A helical minibinder against a DUF4160 protein

A surface that mixes hydrocarbon with charge poses a double problem: a partner has to cover the nonpolar side chains while compensating the polar groups for the water they lose. This site on a DUF4160 domain-containing protein from Negativicutes was such a surface, with leucines lying among lysines and arginines where a helix ran beside a short strand.

The target sequence was: MLYKLLGYTIYFWSGDAGEPVHVHVCQGRPTENATKIWVGERVILEHNKSKIPDADLLKILRFVSQNKKRIIEQWNKHFGI

The starting binder, 65 residues long, was: SKADLIKKFIKEAKDFPNALVKYVEAAKKAKKDGSKKAREEAEKAKDNAENSFDILPHILKMIFQ

Computed backbone of the complex, before any changes:
Amino acid sequence: MLYKLLGYTIYFWSGDAGEPVHVHVCQGRPTENATKIWVGERVILEHNKSKIPDADLLKILRFVSQNKKRIIEQWNKHFGI
Amino acid sequence: SKADLIKKFIKEAKDFPNALVKYVEAAKKAKKDGSKKAREEAEKAKDNAENSFDILPHILKMIFQ
Repeated sequence: MLYKLLGYTIYFWSGDAGEPVHVHVCQGRPTENATKIWVGERVILEHNKSKIPDADLLKILRFVSQNKKRIIEQWNKHFGI
Repeated sequence: SKADLIKKFIKEAKDFPNALVKYVEAAKKAKKDGSKKAREEAEKAKDNAENSFDILPHILKMIFQ
């Protein structure tokens, strides 16, 4: 778990190794339908299968964008890259 | 609602030019001052302007859904 925001959890999996940097967003426990956001020079919403309301999703996207350097750093540290 | 999303887009679109002006002013100060503090403030202002710009496409996509 990386962050909690507005009752959502923002995290990445240990099994995400080999993919581009991204985070999952869920309300409550992690699920396979968690919203997925790629984190790089731009922050890109892959999908919103968990159907987070637009107002919350924009707040989450802004938060992820503001923290993207820290998220990338945490990813690289976790996967030893 | 789409009306709320349009209102949010307009606000963010107005905020971005202001953030860009802040970056330009901080960059001018950093060039003239040369200090580490001035360079760090310019870098923060740059990050803020980039983050402000980054949100606009997301709002636009939501409006056109």

All structures and effects described here came from computation, and none was measured by experiment. Residues belong to the binder unless identified as the target's.

The first candidate combined E12Q and D54G. On the first helix, E12 formed a salt bridge with target R62; on the second, D54 hydrogen-bonded to target S65 and the backbone of target V43. Grafting the pair onto the starting design greatly loosened its predicted grip, and no reliable bound arrangement emerged. The missing carboxylates probably mattered, and glycine may also have weakened the helix, but these effects could not be separated.

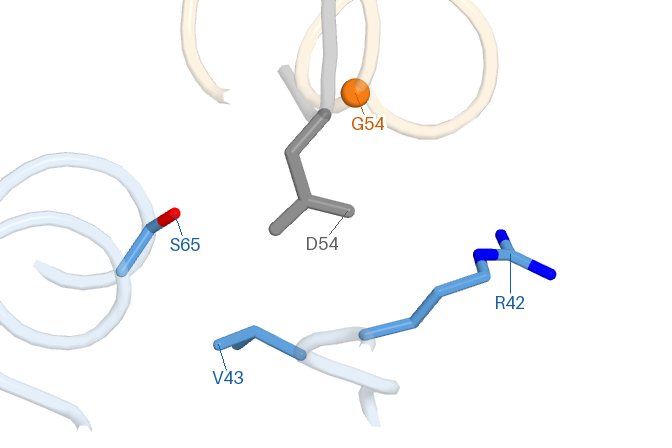
D54G is laid onto the earlier pose near target R42, V43 and S65, with the old side chain gray, the new residue orange and target residues blue. Throughout, dashed lines are the polar contacts of just the one model drawn; the description keeps to bonds found in a majority of the models.

The next candidate carried K8E and I59L, at positions that both rested against target L58. Relative to the starting design, the pair was predicted to be highly beneficial for binding, and it was kept. L59 still touched target L58, E8 formed a salt bridge with target R62, and F53 and D54 settled against target R42. Replacing a positive charge with a negative one near an arginine was a plausible cause, although the leucine may have contributed.

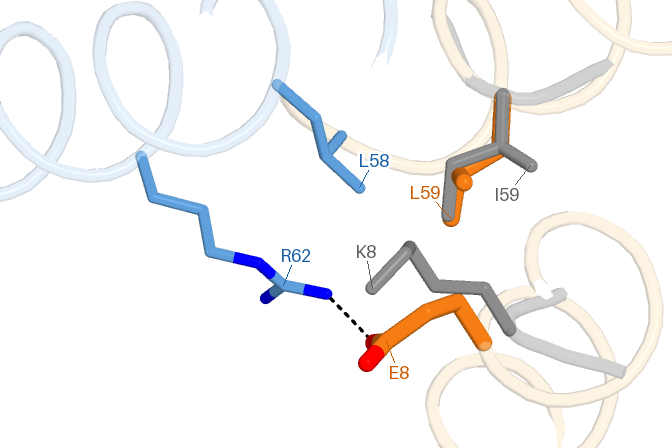
K8E and I59L are shown with target L58 and R62.

N51S and I55L altered the middle of the second helix, where N51 hydrogen-bonded to target S65 and touched target Q66, and I55 lay against target L61 and R62. Placed in the best design so far, they seemed unfavorable to modelled binding. L55 additionally reached target L58, but S51 made no hydrogen bond, and D54 lost its bond to the target V43 backbone. Extra packing apparently did not repay the polar losses.

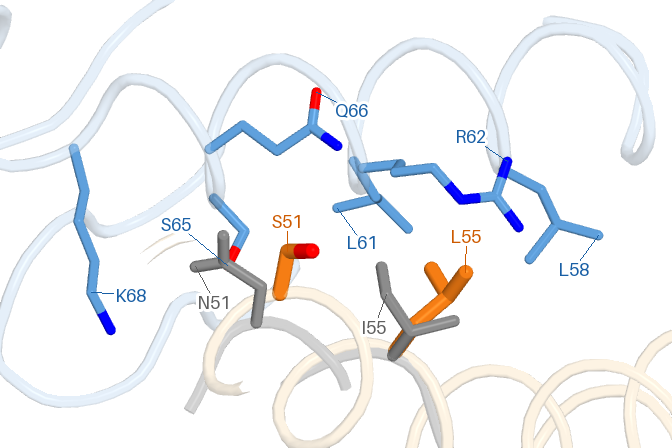
N51S and I55L are shown with target L58, L61, R62, S65 and Q66.

D47E, F53Q and D54M came together. D47 paired with target K69 and F53 leaned on target R42, while D54 by now had salt bridges to target R42 and K68 besides its hydrogen bonds. These mutations sharply weakened the computed hold on the target, and the binder could not be placed with confidence. Methionine can reproduce none of that aspartate's polar chemistry, making D54M a likely but unproven cause.

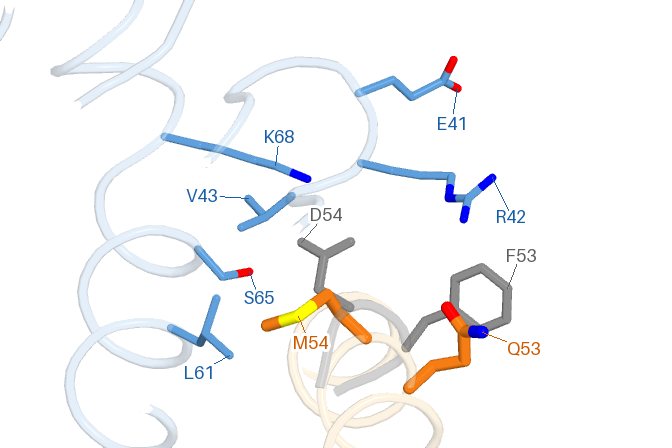
D54M and F53Q are shown with target R42, V43, S65 and K68.

E12N, tried alone, replaced a glutamate that paired with target R62. It was predicted to be detrimental to binding. The shorter, neutral asparagine only grazed the arginine, and D54 lost its hydrogen bond to the target V43 backbone. Position 12 seemed to need the charge of glutamate, its reach, or both.

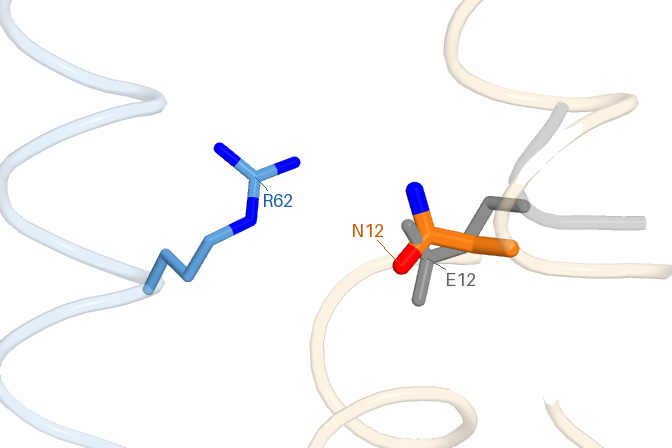
E12N is shown with target R62.

V24G, R39K and N48K changed residues that had no lasting contact with the target. In the model they seemed favorable to binding, and all three were carried forward with K8E and I59L. The new residues made no persistent contact either, so the contacts did not explain the gain.

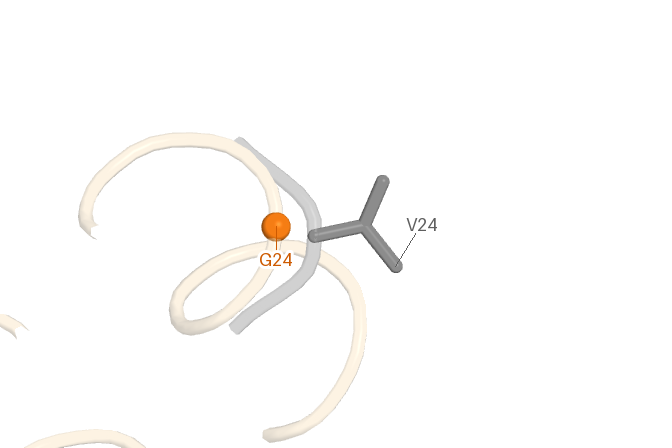
V24G is shown with no target residue close enough to draw.

Another candidate joined V21A, F53Y and H58N. V21 had no regular target partner, F53 touched target R42, and H58 hydrogen-bonded to the target V43 backbone while lying against target I44, L45 and L61. Adding the three loosened the predicted grip. Y53 gained a hydrogen bond to target R42, and N58 gained one to the target L45 backbone but gave up the packing against target I44 and L45. A salt bridge from E50 to target K68 also disappeared. The losses may have outweighed the new bonds, though no single mutation could be blamed.

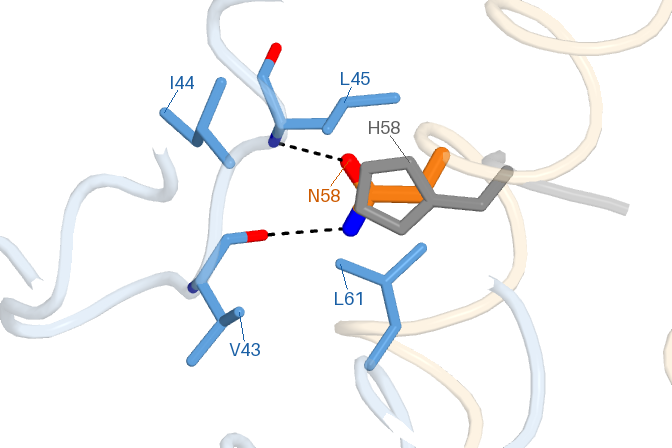
H58N is shown with target V43, I44, L45 and L61.

N51L, F53Y and D54S followed. N51 hydrogen-bonded to target S65 and the target R62 backbone, F53 rested on target R42, and D54 engaged target R42, V43, S65 and K68. Relative to the best design so far, the set was expected to be severely detrimental to binding. L51 merely touched target R62 and Q66, Y53 had no stable contact, and S54 kept only the bond to target S65. Dismantling this polar network was the probable cause.

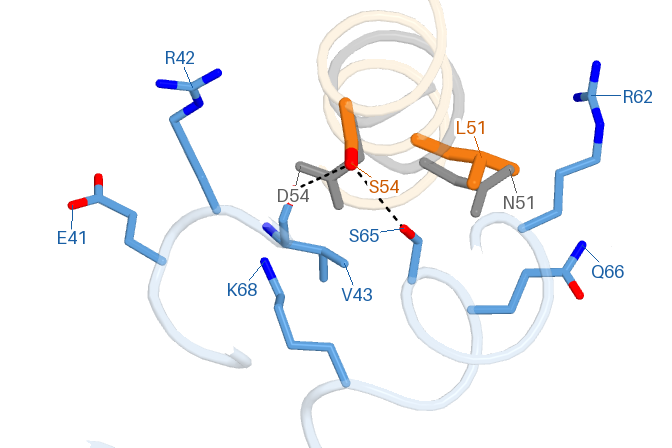
D54S and N51L are shown with target R42, V43, R62, S65, Q66 and K68.

Y23A was paired with H58N, changing a tyrosine without steady target contact and the histidine that lay along the target strand. The combination seemed unfavorable to predicted binding. N58 again bonded to the backbone of target V43 and L45, and E50 again lost target K68. That loss may have mattered, or removing the tyrosine ring may have disturbed the binder's own fold.

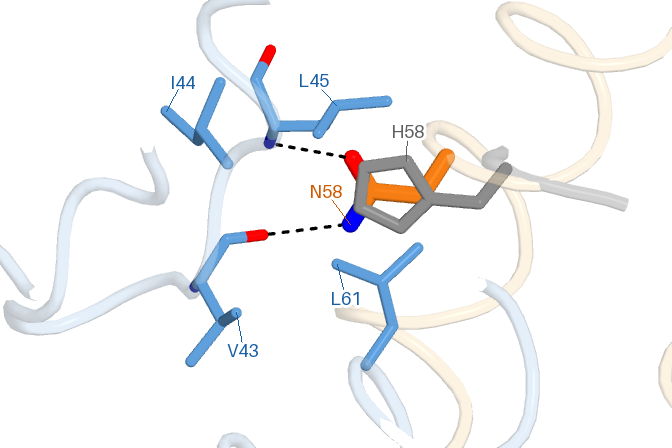
H58N is shown beside target V43, I44, L45 and L61.

D47Y put an aromatic ring in place of the aspartate that paired with target K69. It weakened the modelled grip. The tyrosine lay against target Q66, K68 and K69 and hydrogen-bonded to the target Q66 backbone, but the salt bridge was gone, as was that between E50 and target K68. These lysines appeared better served by opposite charge than by broader contact.

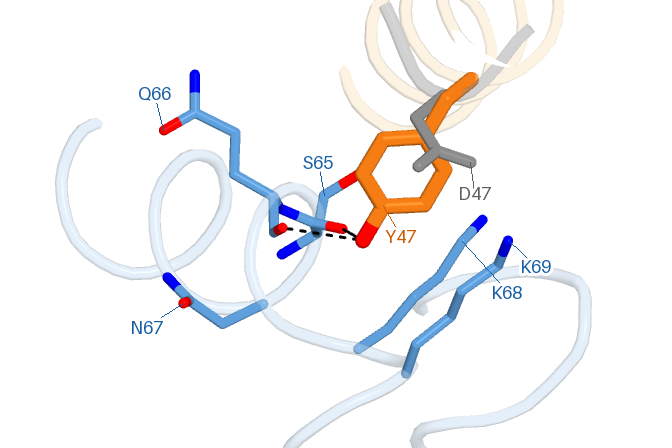
D47Y is shown with target Q66, K68 and K69.

L5E and E43G changed a leucine that just brushed target D54 and a glutamate that paired with target K69. Together they were predicted to be strongly detrimental to binding. E5 brought negative charge close to target D54, and G43 had no lasting contact. Repulsion, the lost salt bridge and a more flexible helix could each have contributed.

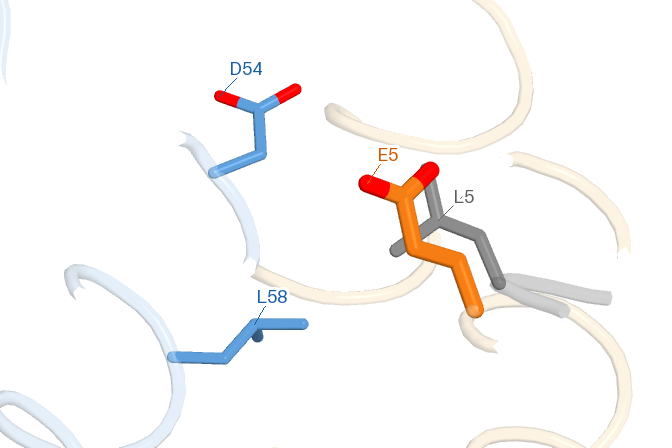
L5E is shown with target D54 and L58.

K29R exchanged one basic residue for another at a first-helix position with no regular target partner. It seemed essentially inconsequential for computed binding and was not retained. The arginine found no partner either, which presumably explained the similar result.

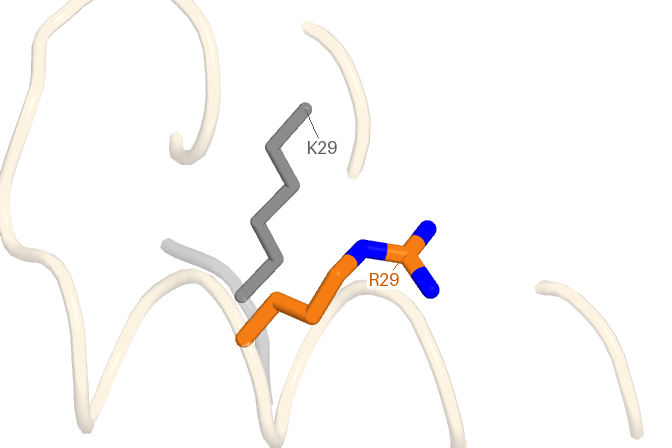
K29R is shown with no target residue near enough to draw.

L5A, D47L and H58S altered, respectively, a glancing contact with target D54, a salt bridge to target K69, and the histidine's contacts with the target strand and target L61. Grafting them onto the best design so far greatly loosened its predicted grip. No trustworthy pose remained to inspect. Leucine cannot pair with lysine and serine covers much less surface than histidine, so the binder may have lost support at separate points along its helix.

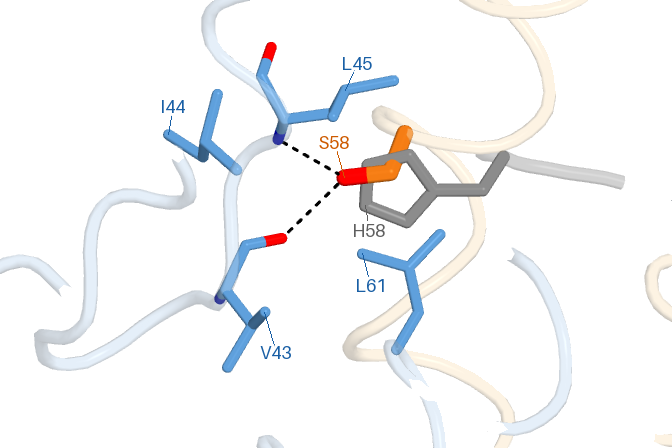
H58S is shown with target V43, I44, L45 and L61.

E12S and N51E moved a negative charge from the first helix to the second. E12 had paired with target R62, and N51 had hydrogen-bonded to that arginine's backbone and to target S65. The exchange was expected to be detrimental to binding. S12 hydrogen-bonded to target R62 and E51 formed a salt bridge with it, but the asparagine's hydrogen bonds vanished, along with the bond from D54 to target V43. Satisfying the arginine was apparently not enough.

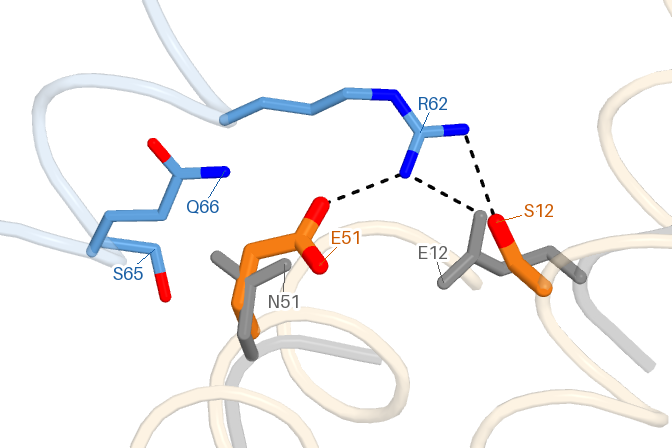
N51E and E12S are shown with target R62, S65 and Q66.

E43Q, I55A and Q65M spanned the interface: E43 paired with target K69, I55 sat against target L61 and R62, and the terminal Q65 hydrogen-bonded to target D54. In the model, the set seemed highly unfavorable to binding. The binder shifted, with M65 against target L45 and H47, A55 scarcely reaching target R62, and Q43 disengaged. E8, D47 and E50 also lost their salt bridges. Reduced bulk at position 55 may have let the helix slip, though the other mutations could also have moved it.

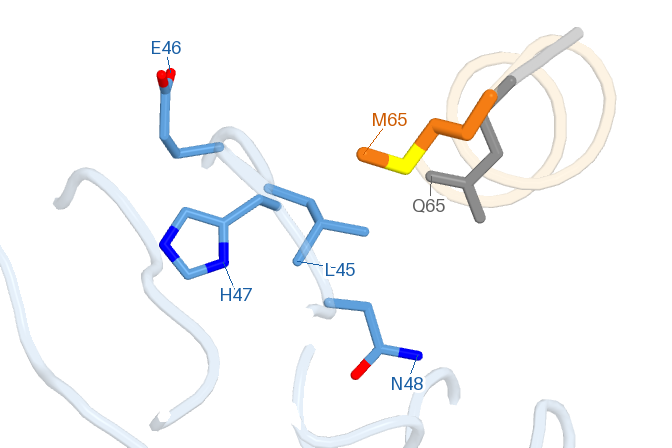
Q65M is shown near target L45 and H47, with the old binder laid onto the new pose.

D47E and E50Y changed the acids that paired with target K69 and K68, respectively. They markedly weakened the computed hold on the target. E47 preserved its salt bridge, whereas Y50 made no stable contact. This pointed to the lost charge at position 50, although neither mutation was tried alone.

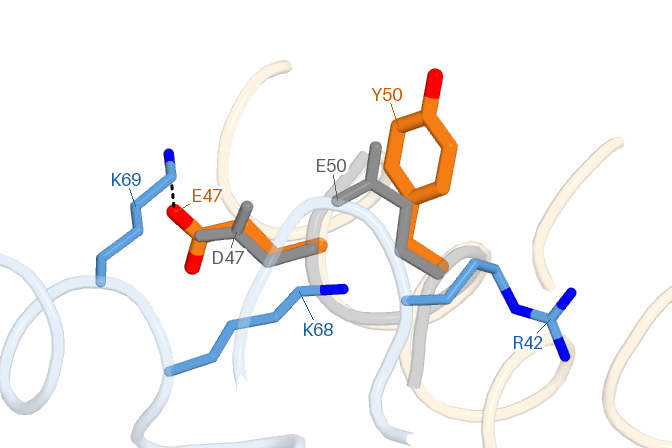
E50Y and D47E are shown with target R42, K68 and K69.

E50D shortened the acid that paired with target K68 by one methylene group. Relative to the best design so far, it was predicted to be beneficial for binding, and it was kept. D50 held on to target K68 and also formed a salt bridge with target R42. The shorter side chain probably placed its carboxylate where both could share it, with less flexibility to lose on binding.

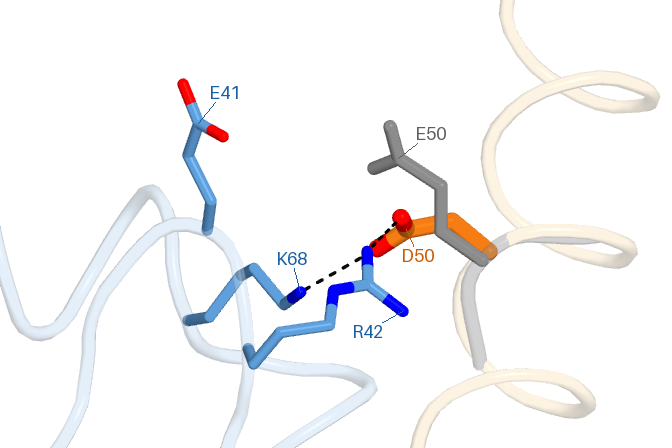
E50D is shown with target E41, R42 and K68.

E12R and N51T replaced a glutamate paired with target R62 and an asparagine that bonded to target S65 and touched target Q66. The pair seemed unfavorable to modelled binding. T51 preserved those contacts, but R12 pressed a like charge against target R62, and E8 lost its salt bridge there. The charge reversal was the likelier cause.

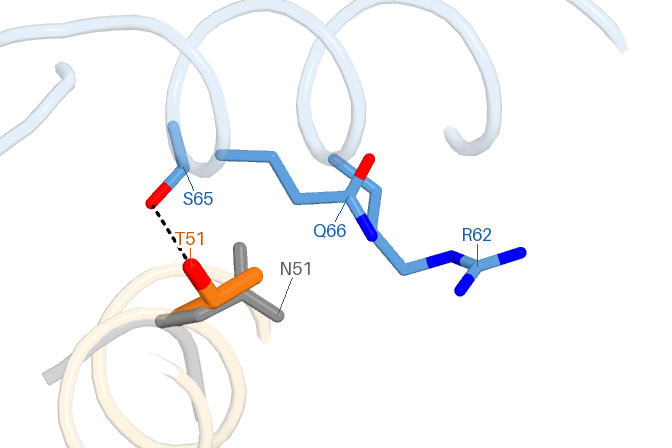
N51T is shown with target R62, S65 and Q66.

H58N was then tried alone, replacing the ring that bonded to the target V43 backbone and lay against target I44, L45 and L61. It left the predicted grip about unchanged and was not adopted. N58 bonded to the backbone of target V43 and L45 and still touched target L61, while K61 reached the backbone of target L45 and E46. Added hydrogen bonds apparently offset lost packing. The earlier setbacks involving H58N may therefore have come from its companion mutations, although those candidates also lacked D50.

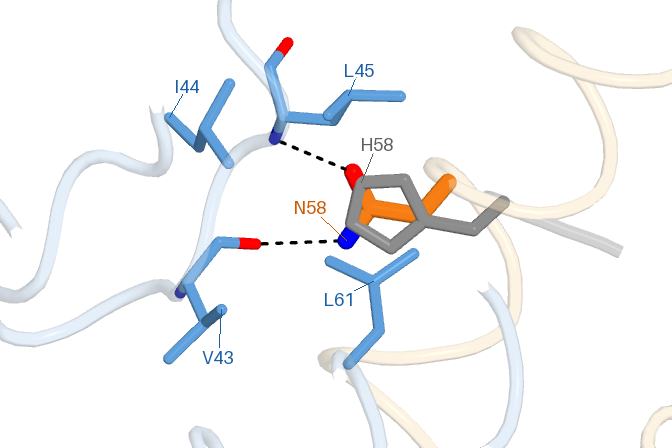
H58N is shown against target V43, I44, L45 and L61.

The best design overall carried K8E, V24G, R39K, N48K, E50D and I59L. It was predicted to bind far better than the starting design, and its interface was modelled with confidence.

Its sequence was: SKADLIKEFIKEAKDFPNALVKYGEAAKKAKKDGSKKAKEEAEKAKDKADNSFDILPHLLKMIFQ

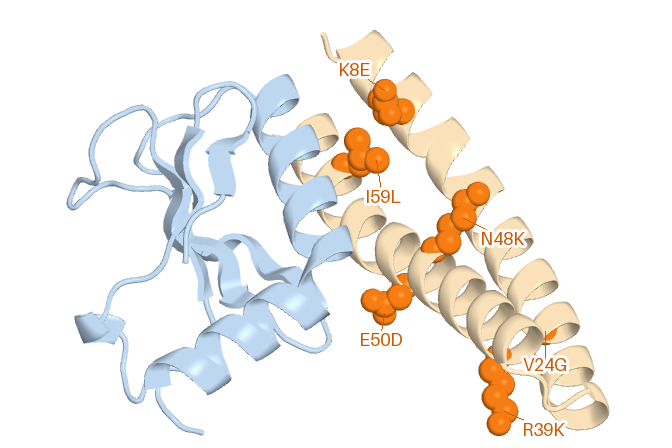
The whole final complex is shown with the target pale blue, the binder pale orange and the side chains that differ from the start as orange spheres.

Taken together, the predictions favored a binder that met the target's basic residues with acids: E8 and E12 for target R62, E43 and D47 for target K69, and aspartate rather than glutamate at position 50 for target R42 and K68. At the center they favored D54, which joined those same charges to target S65 and the target V43 backbone, with N51 hydrogen-bonding nearby and F53 resting on target R42. Nonpolar side chains at I55, L59 and M62 covered the target's leucines, and Q65 bonded to target D54. Position 58 suited a residue able to hydrogen-bond to the target strand, with histidine and asparagine faring about equally. The predictions argued against removing interface acids and, with less certainty because mutations came in groups, against placing like charges beside target R62 or D54, giving up the hydrogen bonds of position 51, or putting very small side chains at positions 55 and 58.